Side-chain changes in a nanobody designed against an Algoriphagus DUF4258 protein

The target was a DUF4258 domain-containing protein from Algoriphagus, possibly a single domain of it. The site spanned several strands and nearby helices and loops.

Target sequence: MDFDFSIHSLEQMTSRGITNSQVIEVLKNPDQVIKESEVSDIEVYQSIFKNIQGGNYMIRVFVNRTKNPKLVVTVYKTTKVFKYWQNEGNL

Starting binder, a 118-residue nanobody: QVQLVESGGGLVQPGGSLRLSCVDSRSLSSEDDKNWYRQAPGKERELVAALELFFKPKYADSVKGRFTISRDNAKNTVYLQMRDLKPEDTAVYYCNLEYRTDNEEDPWGQGTQVTVSS

In silico complex, binder last:
């Protein structure tokens, strides 16, 4: 699976302390892929990770699926896992 | 210090309209989540509207079709347009930003009162 990275996404990874290997892992083996609708240009690949204190955080990778290769447009991490986690029973 | 200042609240009759504004004393980042919450007396604070980059706005079921969240980055302002107001919309309304880093606390405004009564 091929992805390109925007200059903005690379800058955000650096500024937010998100490694290339974490983003590649999320893109290869996402815990969830979120799309707003079938017509949305953006999909969010997201996965839960453990911090060094054992707490959970989520990395969310925003992908423009209309590009070839698909384009990573931004990336961030958050401890607000429940806010963004989509329950499978609700799909 | 980051300060969010809400305005535009007041007393309004049922069926009326108000537009709330939330001004960020710093530059408003396009990537931060922008949220409106409300809290009625004796109730928990609830999310009313949310604006996430690249996604359509999200609304609580009780306000869908009546409320519209928007932003104007040139004015560092987030809006909540409220139409067809009902007595159950009476609450203190708060704006909130969710930063894209865990290193800083997300800022909250002090709130603006909306009262819907005849």
């Amino acid at each position: 699976m091929d992805f390109d990275f925007s200059i903005h996404s690379l800058e955000q990874m650096t500024s937010r302390g998100i490694t290339n290997s974490q983003v590649i892992e999320v893109l290869k083996n996402p815990d969830q892929v979120i799309k707003e609708s079938e017509v949305s240009d953006i999909e969010v690949y997201q996965s839960i990770f453990k911090n060094i204190q054992g707490g959970n955080y989520m990395i969310r990778v925003f992908v423009n699926r209309t590009k070839n290769p698909k384009l990573v447009v931004t990336v961030y991490k958050t401890t607000k896992v429940f806010k963004y986690w989509q329950n499978e029973g609700n799909l | 210090q980051v300060q969010l200042v809400e305005s535009g609240g007041g007393l309004v009759q049922p069926g009326g309209s108000l537009r709330l504004s939330c001004v960020d004393s710093r530059s408003l980042s396009s990537e931060d989540d922008k949220n409106w919450y409300r809290q009625a007396p004796g109730k928990e604070r609830e999310l009313v509207a949310a604006l996430e980059l690249f996604f359509k706005p999200k609304y609580a079921d009780s306000v869908k079709g009546r409320f519209t969240i928007s932003r104007d980055n040139a004015k560092n302002t987030v809006y909540l347009q409220m139409r067809d107001l009902k007595p159950e919309d009476t609450a203190v309304y708060y704006c909130n930003l969710e930063y894209r880093t865990d290193n800083e606390e997300d800022p909250w405004g002090q709130g603006t009162q909306v009262t819907v009564s005849s």

Numbering is sequential along each chain rather than by an antibody scheme. All structures and outcomes were computed, and none was tested experimentally. Each candidate was built on and compared with the baseline, the best design up to then. Changed positions belong to the binder, and the residues they contacted belong to the target.

Candidate 1 changed D to E at position 33 (CDR1), E to Q at 52 (CDR2) and R to L at 100 (CDR3). D33 had a salt bridge with target K83 and a hydrogen bond to Y84, E52 paired with R60, and R100 lay against R16 and Y76, hydrogen-bonding to the latter. It ranked worse and could not be placed reliably, perhaps because polar partners were removed.

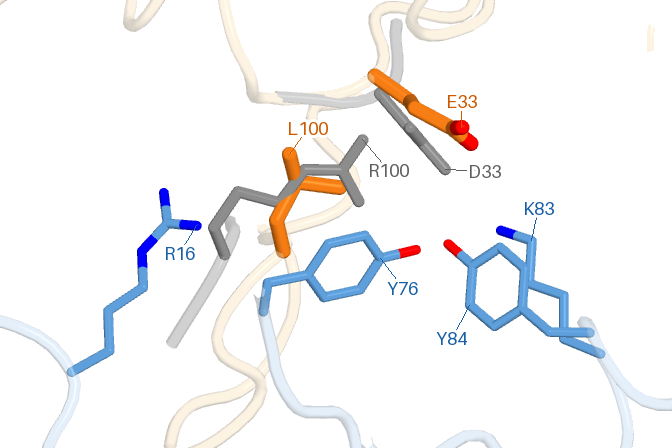
R to L at 100 and D to E at 33 near target R16, Y76, K83 and Y84, with old side chains gray, new ones orange and target residues blue. In every panel, a dashed line is a polar contact in that particular model; the text counts only contacts that most of the models share.

Candidate 2 combined D to Y at position 33, F to L at 55 (CDR2) and R to L at 100. Besides the contacts above, these positions supplied the ring of F55, resting against target E36, V44 and F62. Predicted affinity decreased, and the binding mode was uncertain. Lost charge or reduced hydrophobic surface could have been responsible.

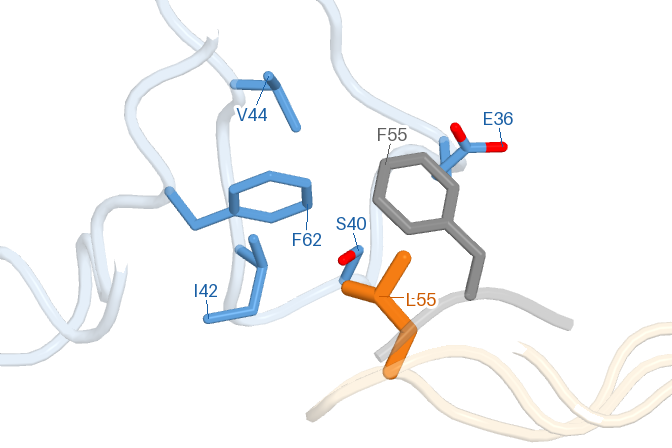
F to L at 55 beside target E36, I42, V44 and F62.

Candidate 3 carried F to K at position 55, E to I at 98 (CDR3) and R to Y at 100. F55 and R100 sat as before, while E98 lay along target K80 and K83, pairing with K83 and hydrogen-bonding to Y84. The design ranked worse, without a dependable placement. A charge facing nonpolar residues and a hydrocarbon facing lysines were both plausible mismatches.

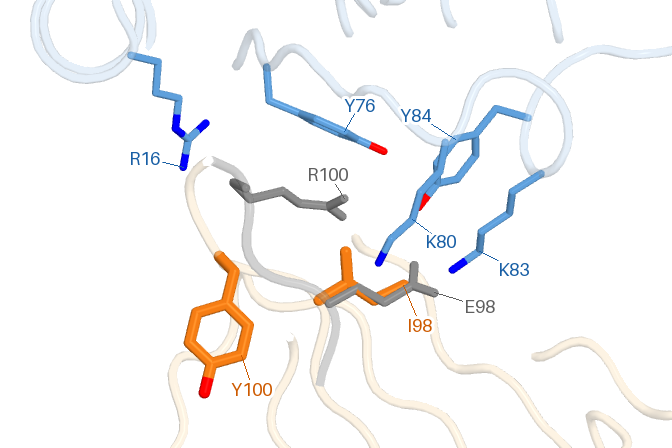
R to Y at 100 and E to I at 98, overlaid on the baseline pose near target R16, Y76, K80, K83 and Y84.

Candidate 4 changed K to S at position 56 (CDR2), and D to W at 102 and N to G at 103 (both CDR3). K56 had leaned against target E36, D102 touched T78 and T79 and hydrogen-bonded to the T79 backbone, and N103 had no stable partner. Predicted affinity increased, and all three changes entered the baseline. S56 hydrogen-bonded to E36 through backbone and side chain, W102 spread across Y57, K77, T78 and T79, and G103 remained free. The new bonds and the broad indole ring may both have helped.

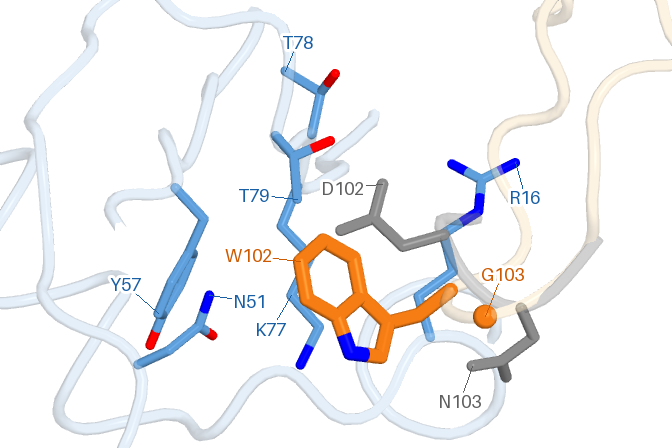
D to W at 102 and N to G at 103, with target Y57, K77, T78 and T79.

Candidate 5 introduced E to R at position 52, F to L at 54 (CDR2) and R to A at 100. E52 had paired with target R60, F54 covered I42, F62 and V73, and R100 touched R16 and hydrogen-bonded to Y76 and Y84. It ranked worse. R52 paired with E36, L54 kept I42 and F62, and binder L53 reached F62 and Y76. A100 touched Y76 and made a backbone bond to T78, but the arginine's hydrogen bonds were gone, a possible cause.

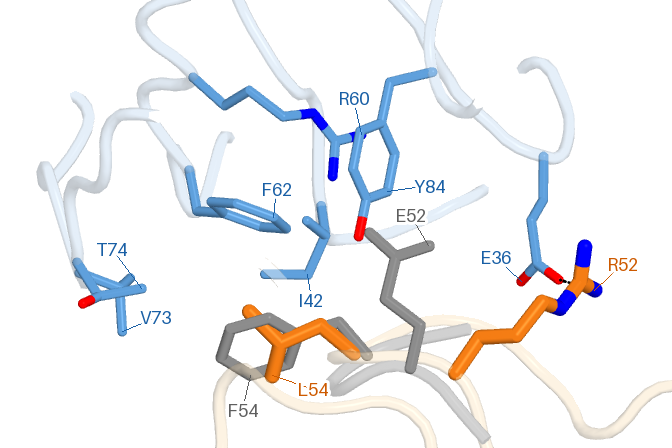
F to L at 54 and E to R at 52 among target E36, I42, R60, F62 and V73.

Candidate 6 paired E to D at position 31 (CDR1) with R to A at 100. E31 had hydrogen-bonded to target H8 and T74 and formed a salt bridge with R16, which R100 also touched alongside Y76 and Y84. Predicted affinity decreased. D31 kept H8 and T74 but lost the salt bridge, and A100 only grazed R16 and K77. Both replacements were probably too short.

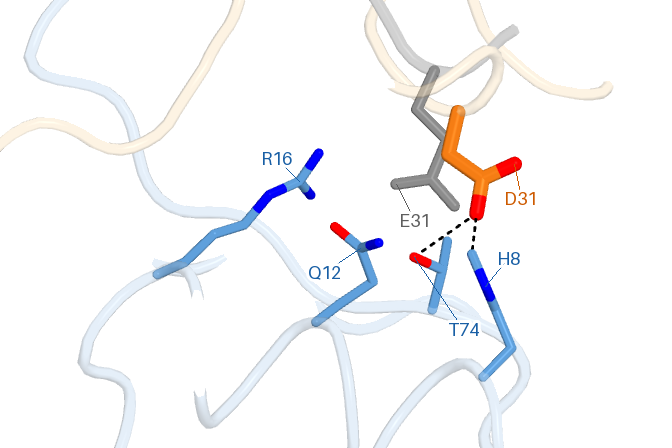
E to D at 31 near target H8, Q12, R16 and T74.

Candidate 7 changed S back to K at position 56 and E to S at 98. S56 had hydrogen-bonded to target E36, while E98 paired with K80 and K83 and bonded to Y84. It ranked far worse, and its orientation was unresolved. The starting design had accommodated K56, which cast more suspicion on losing the acid at 98.

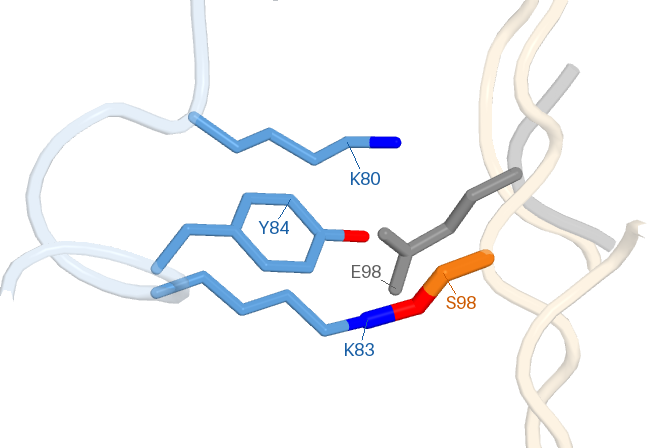
E to S at 98 beside target K80, K83 and Y84.

Candidate 8 combined E to D at position 31, F to L at 54 and T to Y at 101 (CDR3). E31 had engaged target H8, R16 and T74, F54 covered I42, F62 and V73, and T101 had no lasting contact. Predicted affinity decreased sharply. No trustworthy complex emerged, so contacts could not explain the result.

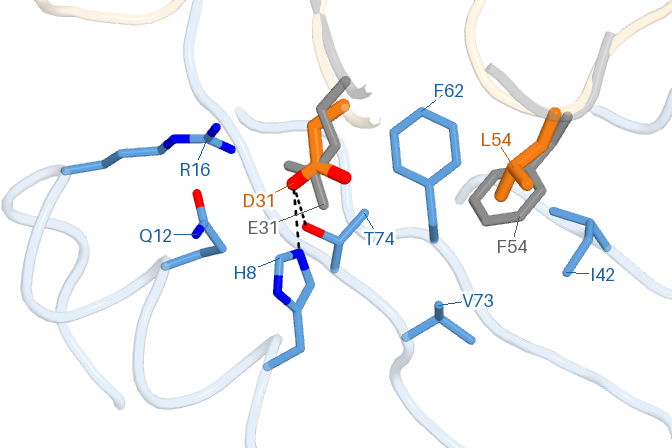
E to D at 31 and F to L at 54, with target H8, R16, I42, F62, V73 and T74.

Candidate 9 carried only E to D at position 31, the partner of target H8, R16 and T74, and T to Y at the unengaged position 101. It ranked worse. Y101 reached R16, but D31 again lacked that salt bridge, and those from binder D33 to K83 and binder E52 to R60 disappeared. The new ring apparently did not compensate. The milder decline than in candidate 8 suggested that L54 was costly in that setting.

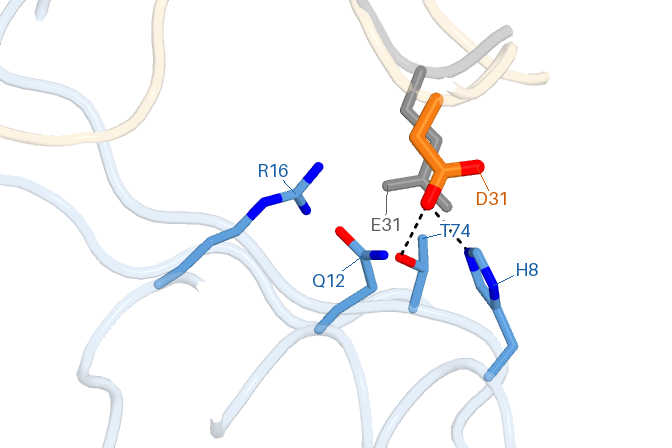
E to D at 31 facing target H8, Q12, R16 and T74.

Candidate 10 changed E to S at position 31, F to E at 55 and E to Y at 98. The glutamates had paired with target R16, K80 and K83, and F55 lay against I34, E36 and V44. A large decrease in predicted affinity followed, with no credible placement. Removing acids from basic partners while adding one near E36 probably spoiled the charge match.

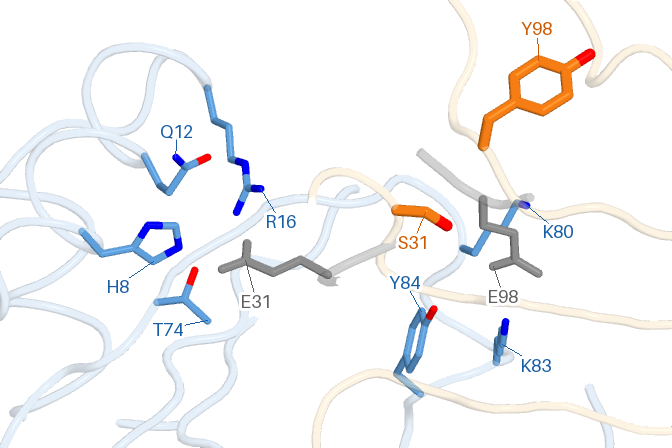
E to Y at 98 and E to S at 31, overlaid on the baseline pose near target H8, R16, T74, K80, K83 and Y84.

Candidate 11 made R to L at position 100 and W back to D at 102. R100 had bonded to target Y76 and Y84, and W102 covered Y57 and K77 through T79. It ranked worse and could not be positioned with confidence. Leucine lacked the arginine's hydrogen-bond donors and aspartate the indole's surface, and either may have mattered.

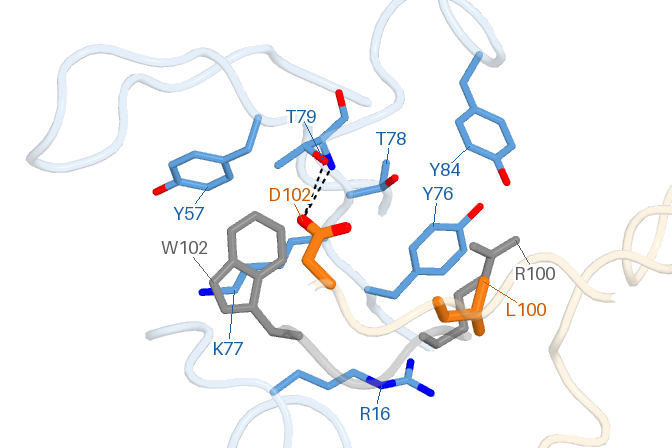
W to D at 102 and R to L at 100 near target Y57, Y76, K77, T78, T79 and Y84.

Candidate 12 changed E to R at position 52, which had paired with target R60, and F to L at 54, which had covered I42, F62 and V73. It ranked better, and both changes were kept. R52 paired with E36 and L54 held I42 and F62. Binder L53 gained F62 and Y76 and binder F55 gained I42, suggesting that CDR2 had settled more snugly, although binder D33 lost its bond to Y84. Candidate 5 differed only in having A100, which showed the value of R100 in this background.

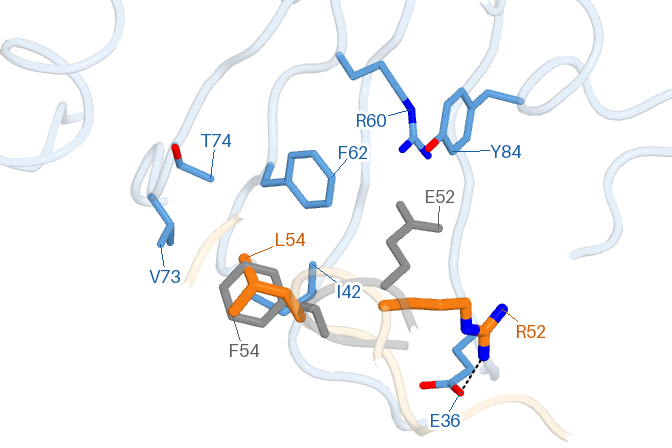
F to L at 54 and E to R at 52, with target E36, I42, R60, F62 and V73.

Candidate 13 introduced L to D at position 54, F to Y at 55 and S to P at 56. L54 had touched target I42 and F62, F55 met E36, I42 and V44, and S56 bonded to E36. Predicted affinity decreased greatly, and the pose was indeterminate. Aspartate likely suited the hydrophobic patch poorly, and proline has neither a hydroxyl nor a backbone NH to donate.

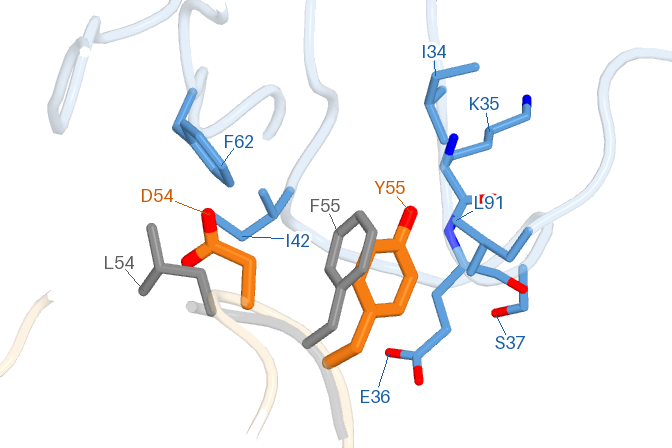
F to Y at 55 and L to D at 54, overlaid on the baseline pose near target I34, E36, I42 and F62.

Candidate 14 combined F to M at position 55, R to L at 100 and W to D at 102. F55 had rested against target E36, I42 and V44, R100 bonded to Y76 and Y84, and W102 covered Y57 and K77 through T79. It ranked far worse. M55 retained only E36, L100 and D102 made backbone bonds along T78 and T79, and binder E31 lost its bonds to H8 and T74. The binder seemed to have shifted, with backbone bonding a poor substitute for the lost side-chain contacts.

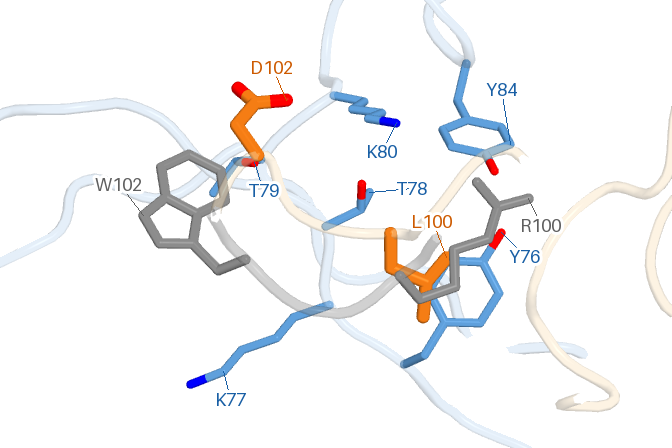
R to L at 100 and W to D at 102 near target Y76, T78, T79 and Y84, with the old binder overlaid on the new pose.

Candidate 15 changed S to D at position 29 (CDR1) and D to E at 33. S29 had no consistent partner, and D33 by now only brushed target K83 and Y84. Predicted affinity increased, and this became the baseline. E33 restored the salt bridge with K83, while D29 had marginal contact with R16. Binder E98 gained packing against Y84 but lost its salt bridge with K80. Glutamate's reach may have helped, though it was not tested alone and had also appeared in candidate 1.

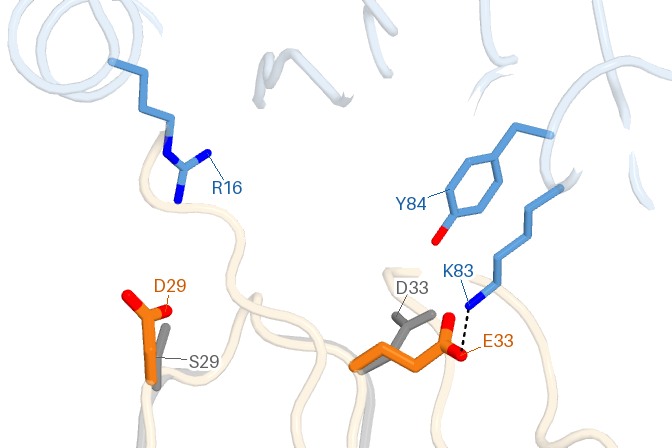
D to E at 33 and S to D at 29 near target R16, K83 and Y84.

Candidate 16 carried E to Q at position 33, L to R at 53 (CDR2) and E to L at 98. Both glutamates had paired with target K83, and L53 lay against F62 and Y76. The design ranked far worse, with no reliable docking geometry. Stripping K83 of its acidic partners and placing a charge at the hydrophobic patch were both likely liabilities.

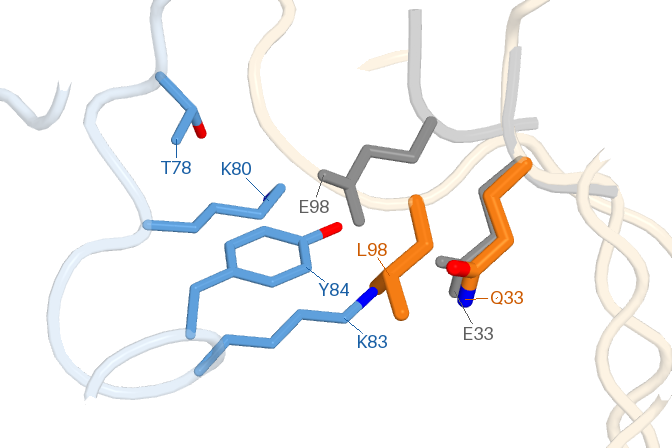
E to L at 98 and E to Q at 33, overlaid on the baseline pose near target K80, K83 and Y84.

Candidate 17 changed E to D at position 33, R to M at 100 and W to D at 102. E33 had paired with target K83, R100 bonded to Y76 and Y84, and W102 covered Y57 and K77 through T79. Predicted affinity decreased steeply. D33 kept the salt bridge, but M100 touched Y76 without hydrogen bonding and D102 engaged only T79, pointing to CDR3 as the likelier cause.

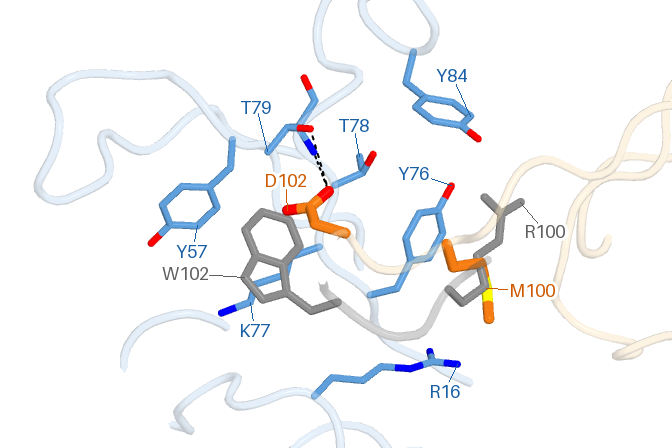
W to D at 102 and R to M at 100 near target Y57, Y76, T78, T79 and Y84.

Candidate 18 paired E to Y at position 33, the partner of target K83, with F to T at 55, which had spanned I34, E36, I42 and V44. It ranked far worse, and no convincing arrangement was found. Tyrosine could not form the salt bridge, and threonine was probably too small for the patch.

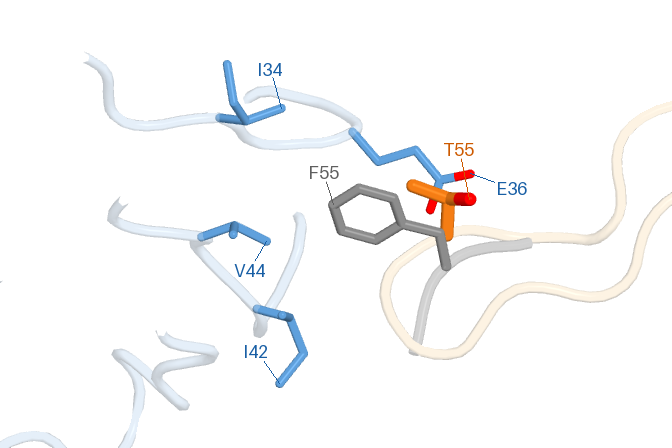
F to T at 55, overlaid on the baseline pose near target I34, E36, I42 and V44.

The best design overall was candidate 15, which also carried the changes of candidates 4 and 12. It ranked far better than the start, and its interface was predicted with confidence.

Final sequence: QVQLVESGGGLVQPGGSLRLSCVDSRSLDSEDEKNWYRQAPGKERELVAALRLLFSPKYADSVKGRFTISRDNAKNTVYLQMRDLKPEDTAVYYCNLEYRTWGEEDPWGQGTQVTVSS

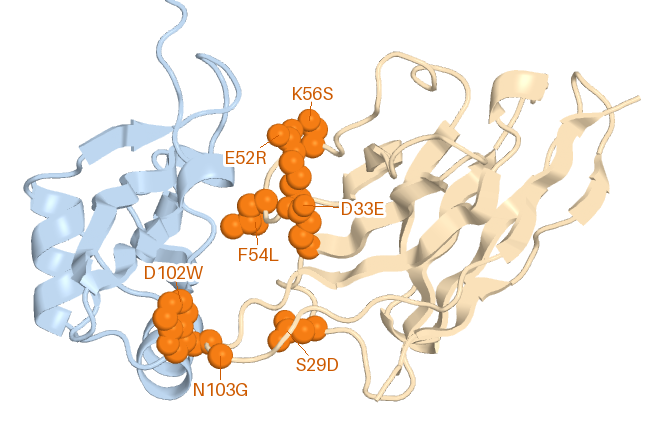
The final complex, with the target pale blue, the binder pale orange and side chains that differ from the start as orange spheres.

The predictions favored acids facing the target's basic residues: binder E31 at H8, R16 and T74, and binder E33 and E98 at K83, with the unvaried D106 pairing with K80. They favored hydrophobic side chains at binder L53, L54 and F55 over the target strands bearing I34, I42, V44, F62, V73 and Y76, flanked by binder R52 and S56 as polar partners for target E36. In CDR3 they favored R100, hydrogen-bonding to target Y76 and Y84, and a broad ring at 102 covering Y57 and K77 through T79.

They disfavored shortening position 31, neutralizing 33 or 98, placing charges at 53 to 55, and replacing F55, R100 or W102. Since changes came in groups, most of these preferences remained inferences, with the most direct support for keeping R100.